The starting design is a nanobody of 122 residues, modelled against the bacterial UPF0102 protein DRQ17_01990. Its three binding loops, CDR1 to CDR3, gather around a strand of the target and reach the helices and loops nearby.

Target sequence: MVHAPYTGGHSDLSPKYRDIGEKTAVDFLLKKGYKILEKNFRFGKLEVDIIALKNDTIVFVEVKRREKSDFGSPEEFVDARKQRRVMKVAKFYMSRNGLFDTHHVRFDVISITGEEILHIEGAYREH

Starting design: QVQLQESGGGLVQAGGSLRLSCAASGRTFDLGNLGWFRQAPGKEREFVAAVMLYLNSTYNADSVKGRFTISRDNAKNTVSLQMNSLKPEDTAVYYCAASFFASDSEEDYDYWGQGTQVTVSS

Predicted complex (target, then binder):
Amino acid sequence: MVHAPYTGGHSDLSPKYRDIGEKTAVDFLLKKGYKILEKNFRFGKLEVDIIALKNDTIVFVEVKRREKSDFGSPEEFVDARKQRRVMKVAKFYMSRNGLFDTHHVRFDVISITGEEILHIEGAYREH
Amino acid sequence: QVQLQESGGGLVQAGGSLRLSCAASGRTFDLGNLGWFRQAPGKEREFVAAVMLYLNSTYNADSVKGRFTISRDNAKNTVSLQMNSLKPEDTAVYYCAASFFASDSEEDYDYWGQGTQVTVSS
């Protein structure tokens, strides 16, 4: 459990299932050459599953586990309200760490269905 | 594979200071976090302090706040733990540990050193 404010966190949900999906996503991102900065990062009531880095881009990742056969619906992964919440965390994180002048921001989704992993880079963006 | 090597442990009188060092070698490219845990006799291993390597930011357990300072040697994958105002209750085996992301939970750390003994006498 990460106890430090703003630099780490822990899950209050049933940790077994959440941690399994997030560990799978971390391993997947590492294999794709990402660095991982945070897992389960919290800012107040807001949470982002993974904050990662590739090149000059800080990537805010939401991890979704799906039941089998749920295909053709990528927009259902992160609704508009959750998108705004993640963007709020991103603004805080970038500002606190002085990253706005040196890094880009990207919002991704990783969807896990059984053993299948779908990584949607830039799944949504600030309008 | 990552190897972690601690140094700097020993015997010190209460109120004294000691500096531990940890060097990481091997496949260190993906490491995100390097830090220290400790285990006193008869107690569970507990988090002490760590450095987020990319951001070069630090965080500490409440029990050592104000007395211990972790820092990174920019020349190498090395972190040091400066321990001031030592108390007999700080007596423990200190372990260097590494993980892919920031955490104060030992379950999130994938690599561990062999430990170095710190003994604080009255």
């Amino acid at each position: 459990m990460v106890h430090a404010p703003y630099t780490g966190g822990h899950s209050d949900l049933s940790p077994k299932y959440r941690d399994i999906g997030e560990k799978t996503a971390v391993d997947f991102l590492l294999k794709k050459g990402y660095k991982i900065l945070e897992k389960n990062f919290r800012f107040g009531k807001l949470e982002v599953d993974i904050i990662a880095l590739k090149n000059d881009t800080i990537v805010f990742v939401e991890v979704k586990r799906r039941e089998k056969s749920d295909f053709g619906s990528p927009e259902e992964f992160v609704d508009a309200r959750k998108q705004r919440r993640v963007m709020k965390v991103a603004k805080f994180y970038m500002s606190r760490n002085g990253l706005f002048d040196t890094h880009h921001v990207r919002f991704d989704v990783i969807s896990i269905t059984g053993e299948e992993i779908l990584h949607i880079e830039g799944a949504y963006r600030e309008h | 594979q990552v190897q972690l090597q601690e140094s700097g442990g020993g015997l010190v009188q209460a109120g004294g200071s000691l500096r531990l060092s940890c060097a990481a070698s091997g496949r260190t490219f993906d490491l995100g976090n390097l830090g220290w845990f400790r285990q006193a006799p008869g107690k569970e291993r507990e988090f002490v302090a760590a450095v987020m390597l990319y951001l070069n930011s630090t965080y500490n357990a409440d029990s050592v706040k104000g007395r211990f300072t972790i820092s990174r040697d920019n020349a190498k994958n090395t972190v040091s733990l400066q321990m001031n105002s030592l108390k007999p209750e700080d007596t423990a085996v200190y372990y260097c540990a590494a993980s892919f992301f920031a955490s104060d939970s030992e379950e999130d750390y994938d690599y561990w050193g062999q430990g170095t003994q710190v003994t604080v006498s009255s």

Numbering is sequential along each chain and follows no antibody scheme. Residues belong to the binder unless identified as the target's.

In CDR1, the backbone of Phe29 hydrogen-bonds to target Lys35. In CDR2, Tyr54 rests against target Leu37, Leu53 and His103 and hydrogen-bonds to that histidine, while Leu55 lies against target Asn97 and Leu99. In CDR3, Phe100 meets target Leu30, and Phe101 covers target Ile36 and Lys39.

All structures and outcomes here are predictions about the interface, and none has been checked by experiment. Each variant is compared with its parent, the best design up to that point.

## Phe29 and Phe101

What happens with aspartate in place of Phe29, whose backbone bonds to target Lys35, and valine in place of Phe101, which covers target Ile36 and Lys39?

The variant underperforms in silico by a wide margin. Both positions keep their partners, and the binder shifts to gain contacts, including a salt bridge from Asp108 to target Lys39. The contacts do not explain the drop, though lost aromatic surface may contribute.

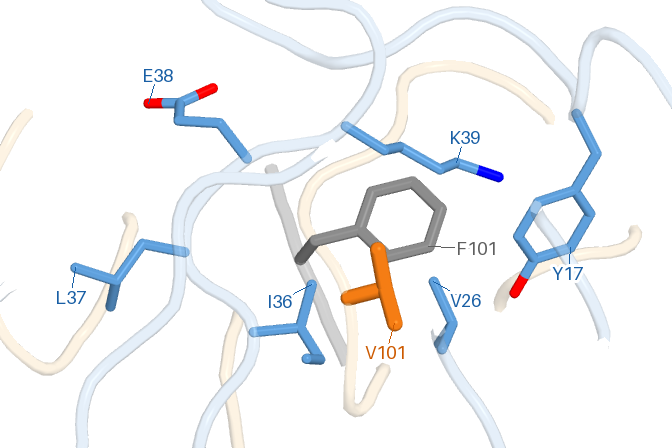
Valine (orange) in place of Phe101 (gray), with target residues including Ile36 and Lys39 in blue. Only one of the repeated predictions is pictured each time, with dashes for its possible hydrogen bonds; some don't hold up in repeat predictions, and the text doesn't count them.

## Phe29 and Ala102

What about leucine in place of Phe29, beside target Lys35, and glycine in place of Ala102, which grazes target Leu37 and Glu38?

This pair greatly underperforms the parent in silico. Gly102 forms a backbone hydrogen bond with target Leu37, but in the shifted pose position 29 loses its bond and Phe100 leaves target Leu30. Those losses may outweigh the gain.

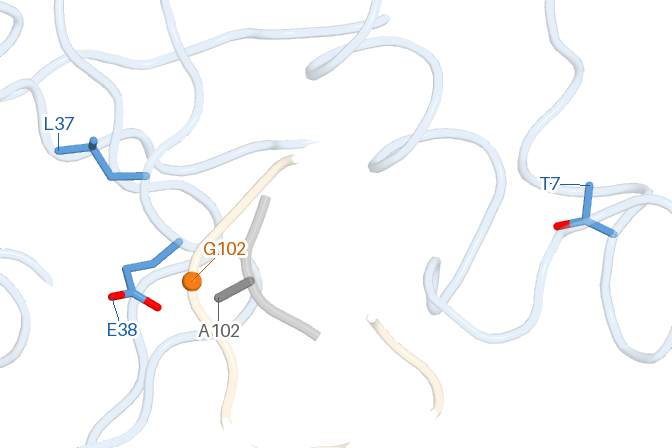
Glycine in place of Ala102, with target Thr7, Leu37 and Glu38.

## Asp110

Asp110 has no lasting contact with the target. How does leucine fare in its place?

It underperforms in silico. The leucine finds no partner either, although the binder moves and Met52 meets target Leu37. Any effect is probably indirect, perhaps through the shape of CDR3.

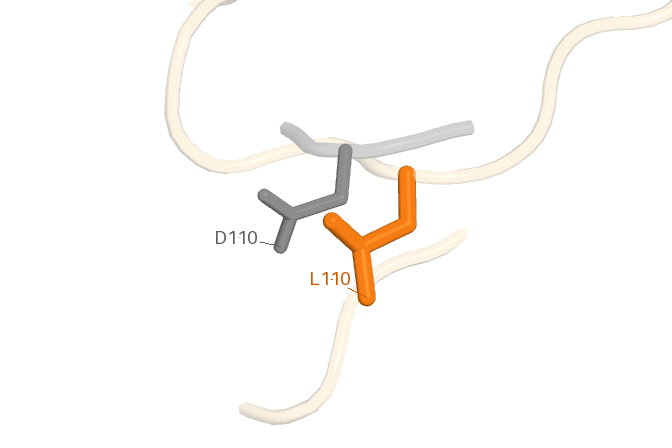
Leucine in place of Asp110, with no target residue near enough to show.

## Asp30 and Tyr59

What follows from glutamate in place of Asp30, which brushes target Leu30, and aspartate in place of Tyr59, which has no steady partner?

In silico, the variant underperforms. The longer Glu30 settles against target Leu30 and, as the pose shifts, Met52 reaches target Leu37. These added contacts leave the decline unexplained.

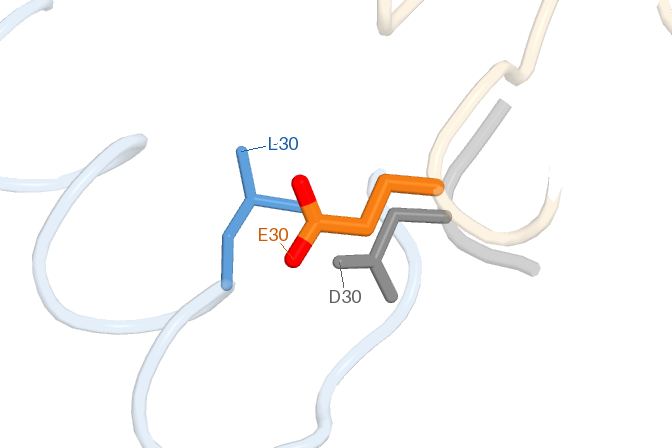
Glutamate in place of Asp30, with target Leu30.

## Tyr59 and Phe101

What if the binder has glutamine in place of the unengaged Tyr59 and tryptophan in place of Phe101, which lies on target Ile36 and Lys39?

The variant outperforms in silico and becomes the parent. Trp101 keeps both partners and adds target Lys16, Tyr17, Val26 and Glu38. The binder shifts, bringing Met52 onto target Leu37 and Glu107 onto target Pro15. Gln59 remains unengaged, so the larger ring, spanning loop, helix and strand, offers a plausible explanation, but neither mutation is tested alone.

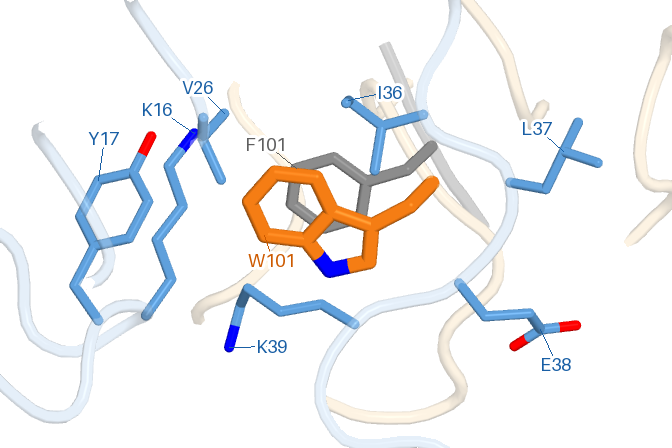
Tryptophan in place of Phe101, with target Lys16, Tyr17, Val26 and Ile36 to Lys39.

## Ala102 and Asp110

Ala102 now shares a backbone hydrogen bond with target Leu37, and Asp110 forms a salt bridge with target Lys16. What comes of leucine in place of Ala102 and glutamate in place of Asp110?

Together they underperform in silico. Both interactions survive, so the contacts reveal no clear cause.

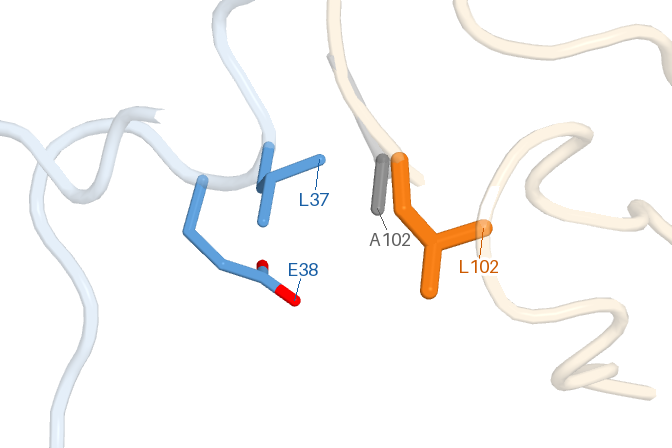
Leucine in place of Ala102, with target Leu37 and Glu38.

## Tyr54 and Leu55

Tyr54 contacts target Leu37, Leu53 and His103, and Leu55 contacts target Asn97 and Leu99. What does phenylalanine in place of each do?

The result underperforms the parent in silico. Phe54, lacking the hydroxyl, loses target His103 and lies against target Lys35 and Leu37, while Phe55 meets target Leu37, Ile58 and Leu99. Among other changes, target Lys35 trades its bond to Phe29 for a salt bridge to Asp30. The lost histidine bond or the extra bulk at 55 could be responsible.

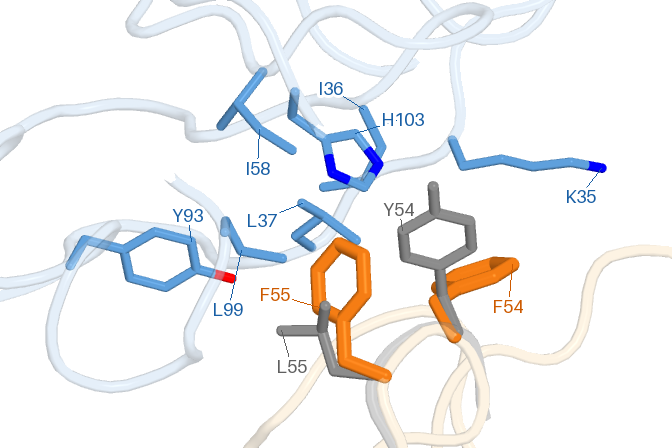
Phenylalanine in place of both Tyr54 and Leu55, with target Lys35, Leu37, Ile58, Leu99 and His103.

## Trp101 and Glu107

How does the binder respond to aspartate in place of Trp101, which reaches from target Tyr17 across to Ile36, and phenylalanine in place of Glu107, which rests on target Pro15?

It underperforms severely in silico and cannot be placed reliably on the target. A small, charged side chain probably suits the partly hydrophobic tryptophan site poorly, though Phe107 may share the blame.

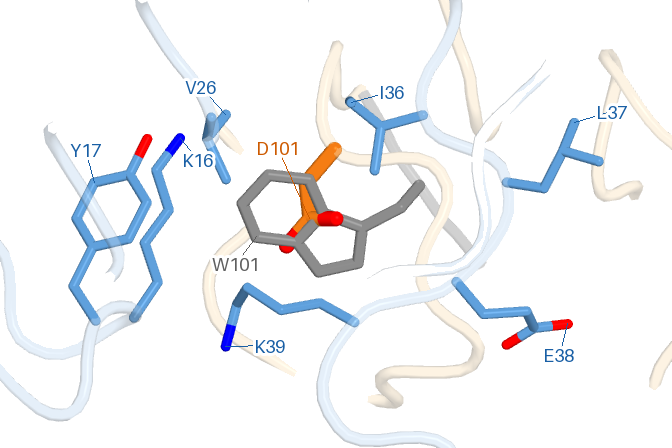
Aspartate in place of Trp101, laid onto the parent's pose, with target Tyr17, Val26, Ile36 and Lys39.

## Leu55 and Trp101

What about valine in place of Leu55, next to target Asn97 and Leu99, and proline in place of Trp101, in its broad site around target Ile36?

This variant heavily underperforms in silico, and no dependable binding mode emerges. Both mutations remove packing surface, and proline may also distort CDR3.

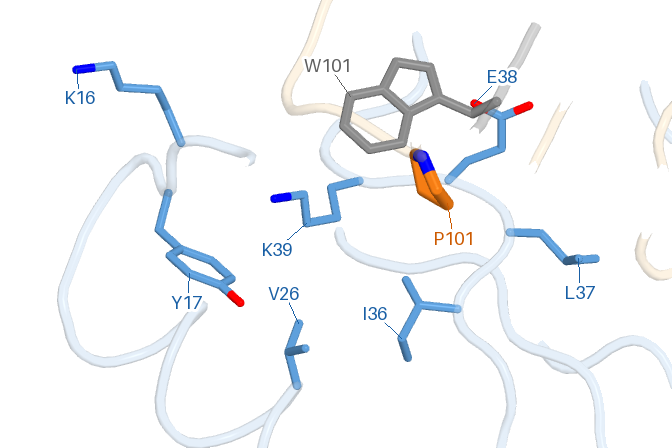
Proline in place of Trp101, with target Tyr17, Val26, Ile36 and Lys39.

## Leu55 and Tyr109

Leu55 leans on target Asn97 and Leu99, while Tyr109 has no steady partner. What is the effect of threonine in place of Leu55 and aspartate in place of Tyr109?

The pair underperforms sharply in silico, leaving the binder's position uncertain. Threonine may be too small and polar beside the target leucine, and Tyr109 may be needed to support its own loop.

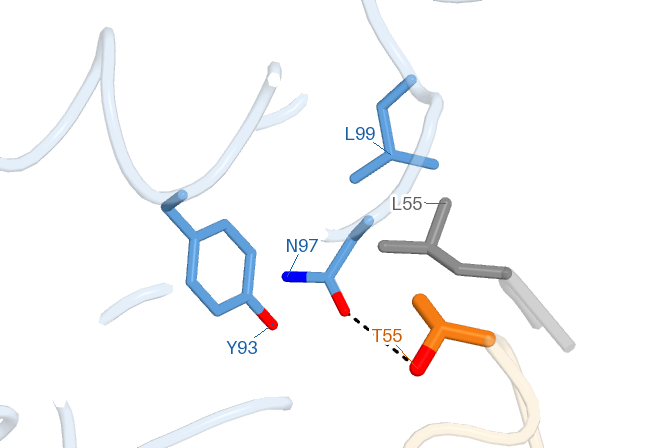
Threonine in place of Leu55, with target Tyr93, Asn97 and Leu99.

## Tyr54 and Leu55 again

What happens with glutamine in place of Tyr54, which bonds to target His103, and serine in place of Leu55, which adjoins target Leu99?

In silico it underperforms by a long way, with no trustworthy complex. Smaller polar side chains presumably cannot bury the target's leucines as the original pair does.

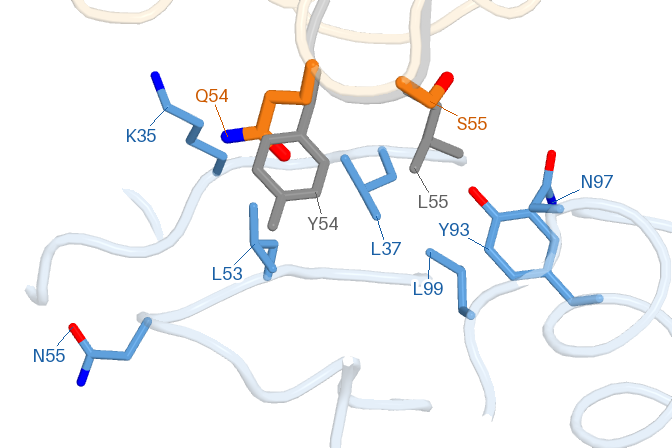
Glutamine in place of Tyr54 and serine in place of Leu55, laid onto the parent's pose, with target Leu37, Leu53, Asn97 and Leu99.

## Leu55 and Asp108

What results from proline in place of Leu55, against target Asn97 and Leu99, and glutamate in place of Asp108, which skims target Lys16?

The variant greatly underperforms in silico, and its placement is unresolved. Proline could cost both reach and backbone freedom in CDR2, but its effect cannot be separated from that of Glu108.

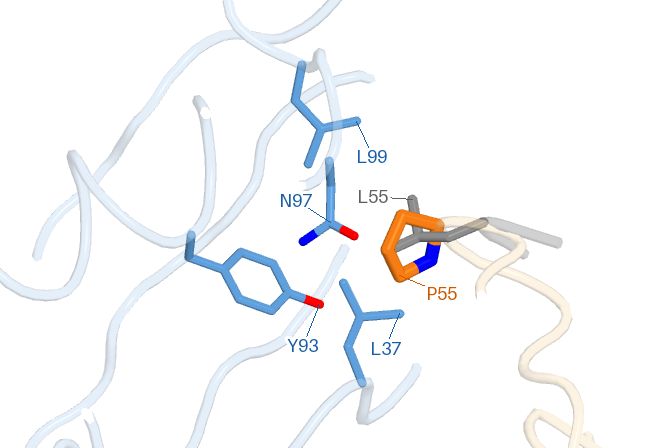
Proline in place of Leu55, laid onto the parent's pose, with target Leu37, Tyr93, Asn97 and Leu99.

## Phe29 and Trp101

What of tyrosine in place of Phe29, bonded through its backbone to target Lys35, and phenylalanine in place of Trp101, which spans the target's Tyr17, Val26 and strand?

They underperform in silico by a large margin. Phe101 retains only target Ile36 and Lys39, Tyr29 hardly reaches target Lys35, and the shifted Tyr54 loses target His103. This fits a preference for the larger ring at 101, although every variant altering Phe29 also fares badly.

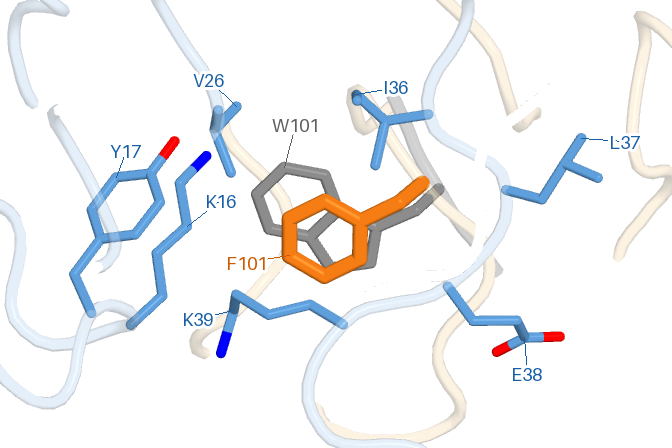
Phenylalanine in place of Trp101, with target Tyr17, Val26, Ile36 and Lys39.

## Ala102 and Tyr109

How does the design do with glycine in place of Ala102, whose backbone pairs with target Leu37, and threonine in place of the unengaged Tyr109?

It underperforms drastically in silico, yielding no reliable arrangement. Glycine can make that backbone bond, as it did earlier, so a looser CDR3 or lost internal support from the tyrosine seems a likelier cause.

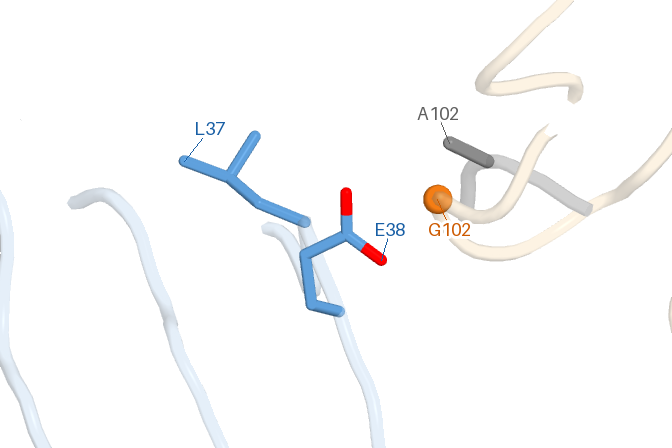
Glycine in place of Ala102, with target Leu37 and Glu38.

## Phe100

In the parent, Phe100 only grazes target Lys16 and Ile36. What does leucine do in its place?

This single mutation outperforms in silico and is carried forward. Leu100 lightly touches the same residues, plus target Tyr17, Val26 and Leu30. A smaller, more flexible hydrophobic side chain may fit more comfortably beside Trp101.

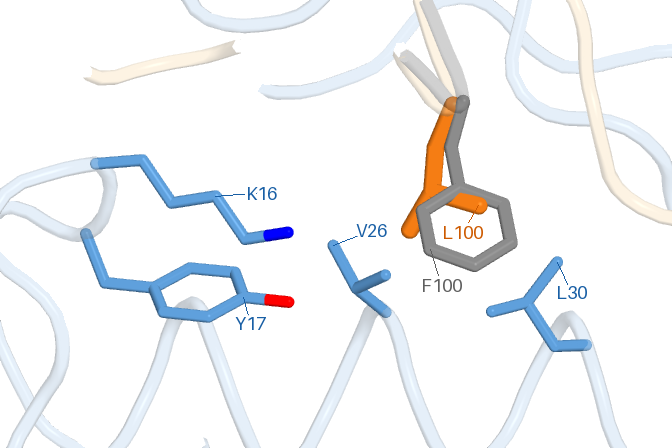
Leucine in place of Phe100, with target Lys16, Tyr17, Val26 and Leu30.

## Asp110 again

How does leucine in place of Asp110 fare now that the aspartate forms a salt bridge with target Lys16?

Here it underperforms steeply in silico. Leu110 lies against target Ser14 and Pro15, and the binder shifts, with Trp101 losing target Lys16 and Asp30 losing target Leu30. The broken salt bridge probably explains why the mutation costs more than it did in the starting design.

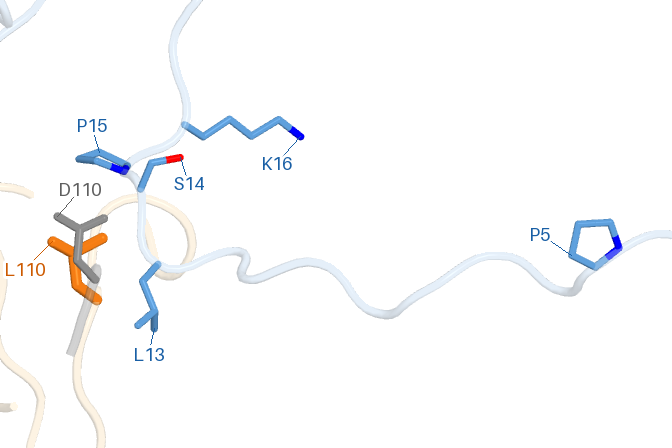
Leucine in place of Asp110, with target Ser14, Pro15 and Lys16.

## Leu100 and Asp108

What follows from arginine in place of Leu100, whose light contacts include target Val26 and Leu30, and phenylalanine in place of Asp108, which brushes target Lys16?

The variant far underperforms its parent in silico, and the model cannot settle where it sits. Arginine brings charge to a partly hydrophobic spot, and both mutations make the loop more positive near the target lysine, which may repel it.

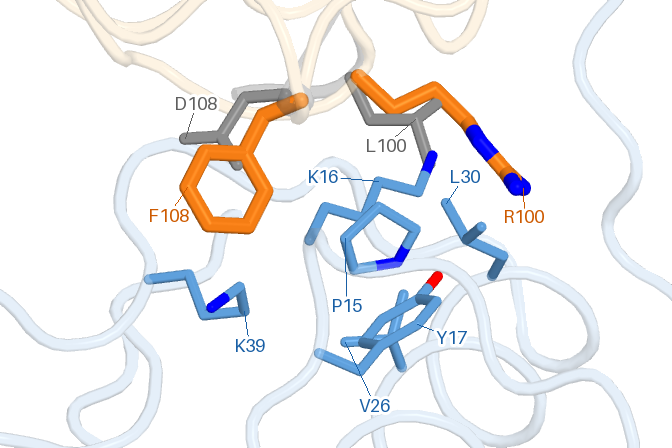
Arginine in place of Leu100 and phenylalanine in place of Asp108, laid onto the parent's pose, with target Lys16, Tyr17, Val26 and Leu30.

## Gly32 and Ala102

What comes of serine in place of Gly32, which has no steady partner, and arginine in place of Ala102, whose backbone bonds to target Leu37?

The pair outperforms in silico, and both mutations are kept. Ser32 hydrogen-bonds to the backbone of target Ile36. Arg102 preserves the backbone bond and lies along target Glu38, forming a salt bridge. These gains apparently outweigh its closeness to the like-charged target Arg96 and the loss of Tyr54's contact with target Leu37, though each mutation's share is unknown.

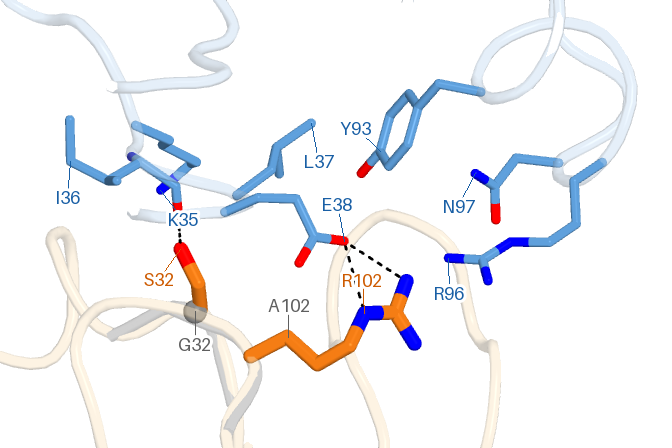
Serine in place of Gly32 and arginine in place of Ala102, with target Ile36, Leu37, Glu38 and Arg96.

## The resulting design

This last variant is the best overall, carrying Ser32, Gln59, Leu100, Trp101 and Arg102. It far outperforms the starting design in silico, and its interface is predicted with confidence.

Final design: QVQLQESGGGLVQAGGSLRLSCAASGRTFDLSNLGWFRQAPGKEREFVAAVMLYLNSTQNADSVKGRFTISRDNAKNTVSLQMNSLKPEDTAVYYCAASLWRSDSEEDYDYWGQGTQVTVSS

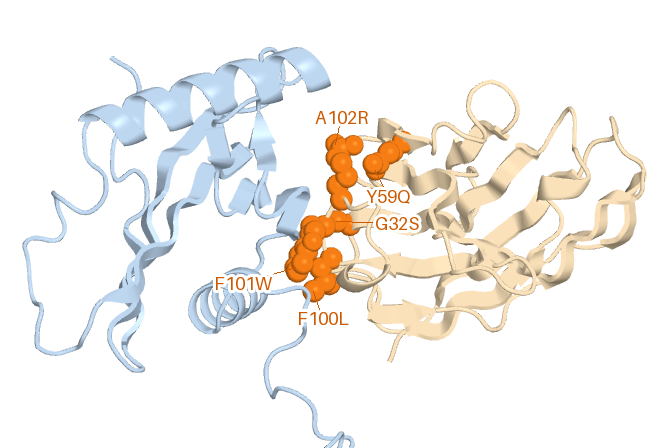
The whole final complex, with the target pale blue, the binder pale orange and the side chains that differ from the start as orange spheres.

## What does this target want from a binder?

The predictions favor a binder that follows the target strand from Lys35 to Lys39, with hydrogen bonds from Ser32 and the backbones of Phe29 and Arg102, and with Met52 against target Leu37. They favor a broad aromatic ring at 101, where tryptophan has the widest reach, and leucine over phenylalanine at 100. In CDR2, they prefer tyrosine at 54, bonded to target His103, and a medium-sized hydrophobic leucine at 55. Complementary charges complete the modelled interface, with Arg102 facing target Glu38 and Asp110 facing target Lys16.

They disfavor smaller residues at 101, polar, shortened or bulkier replacements at 55, and loss of the aspartate at 110. Variants that replace Phe29, Tyr54, Asp108 or Tyr109, or put glycine at 102, also do poorly. Only the leucines at 100 and 110 are tested alone, so the other preferences rest on paired mutations and are less certain.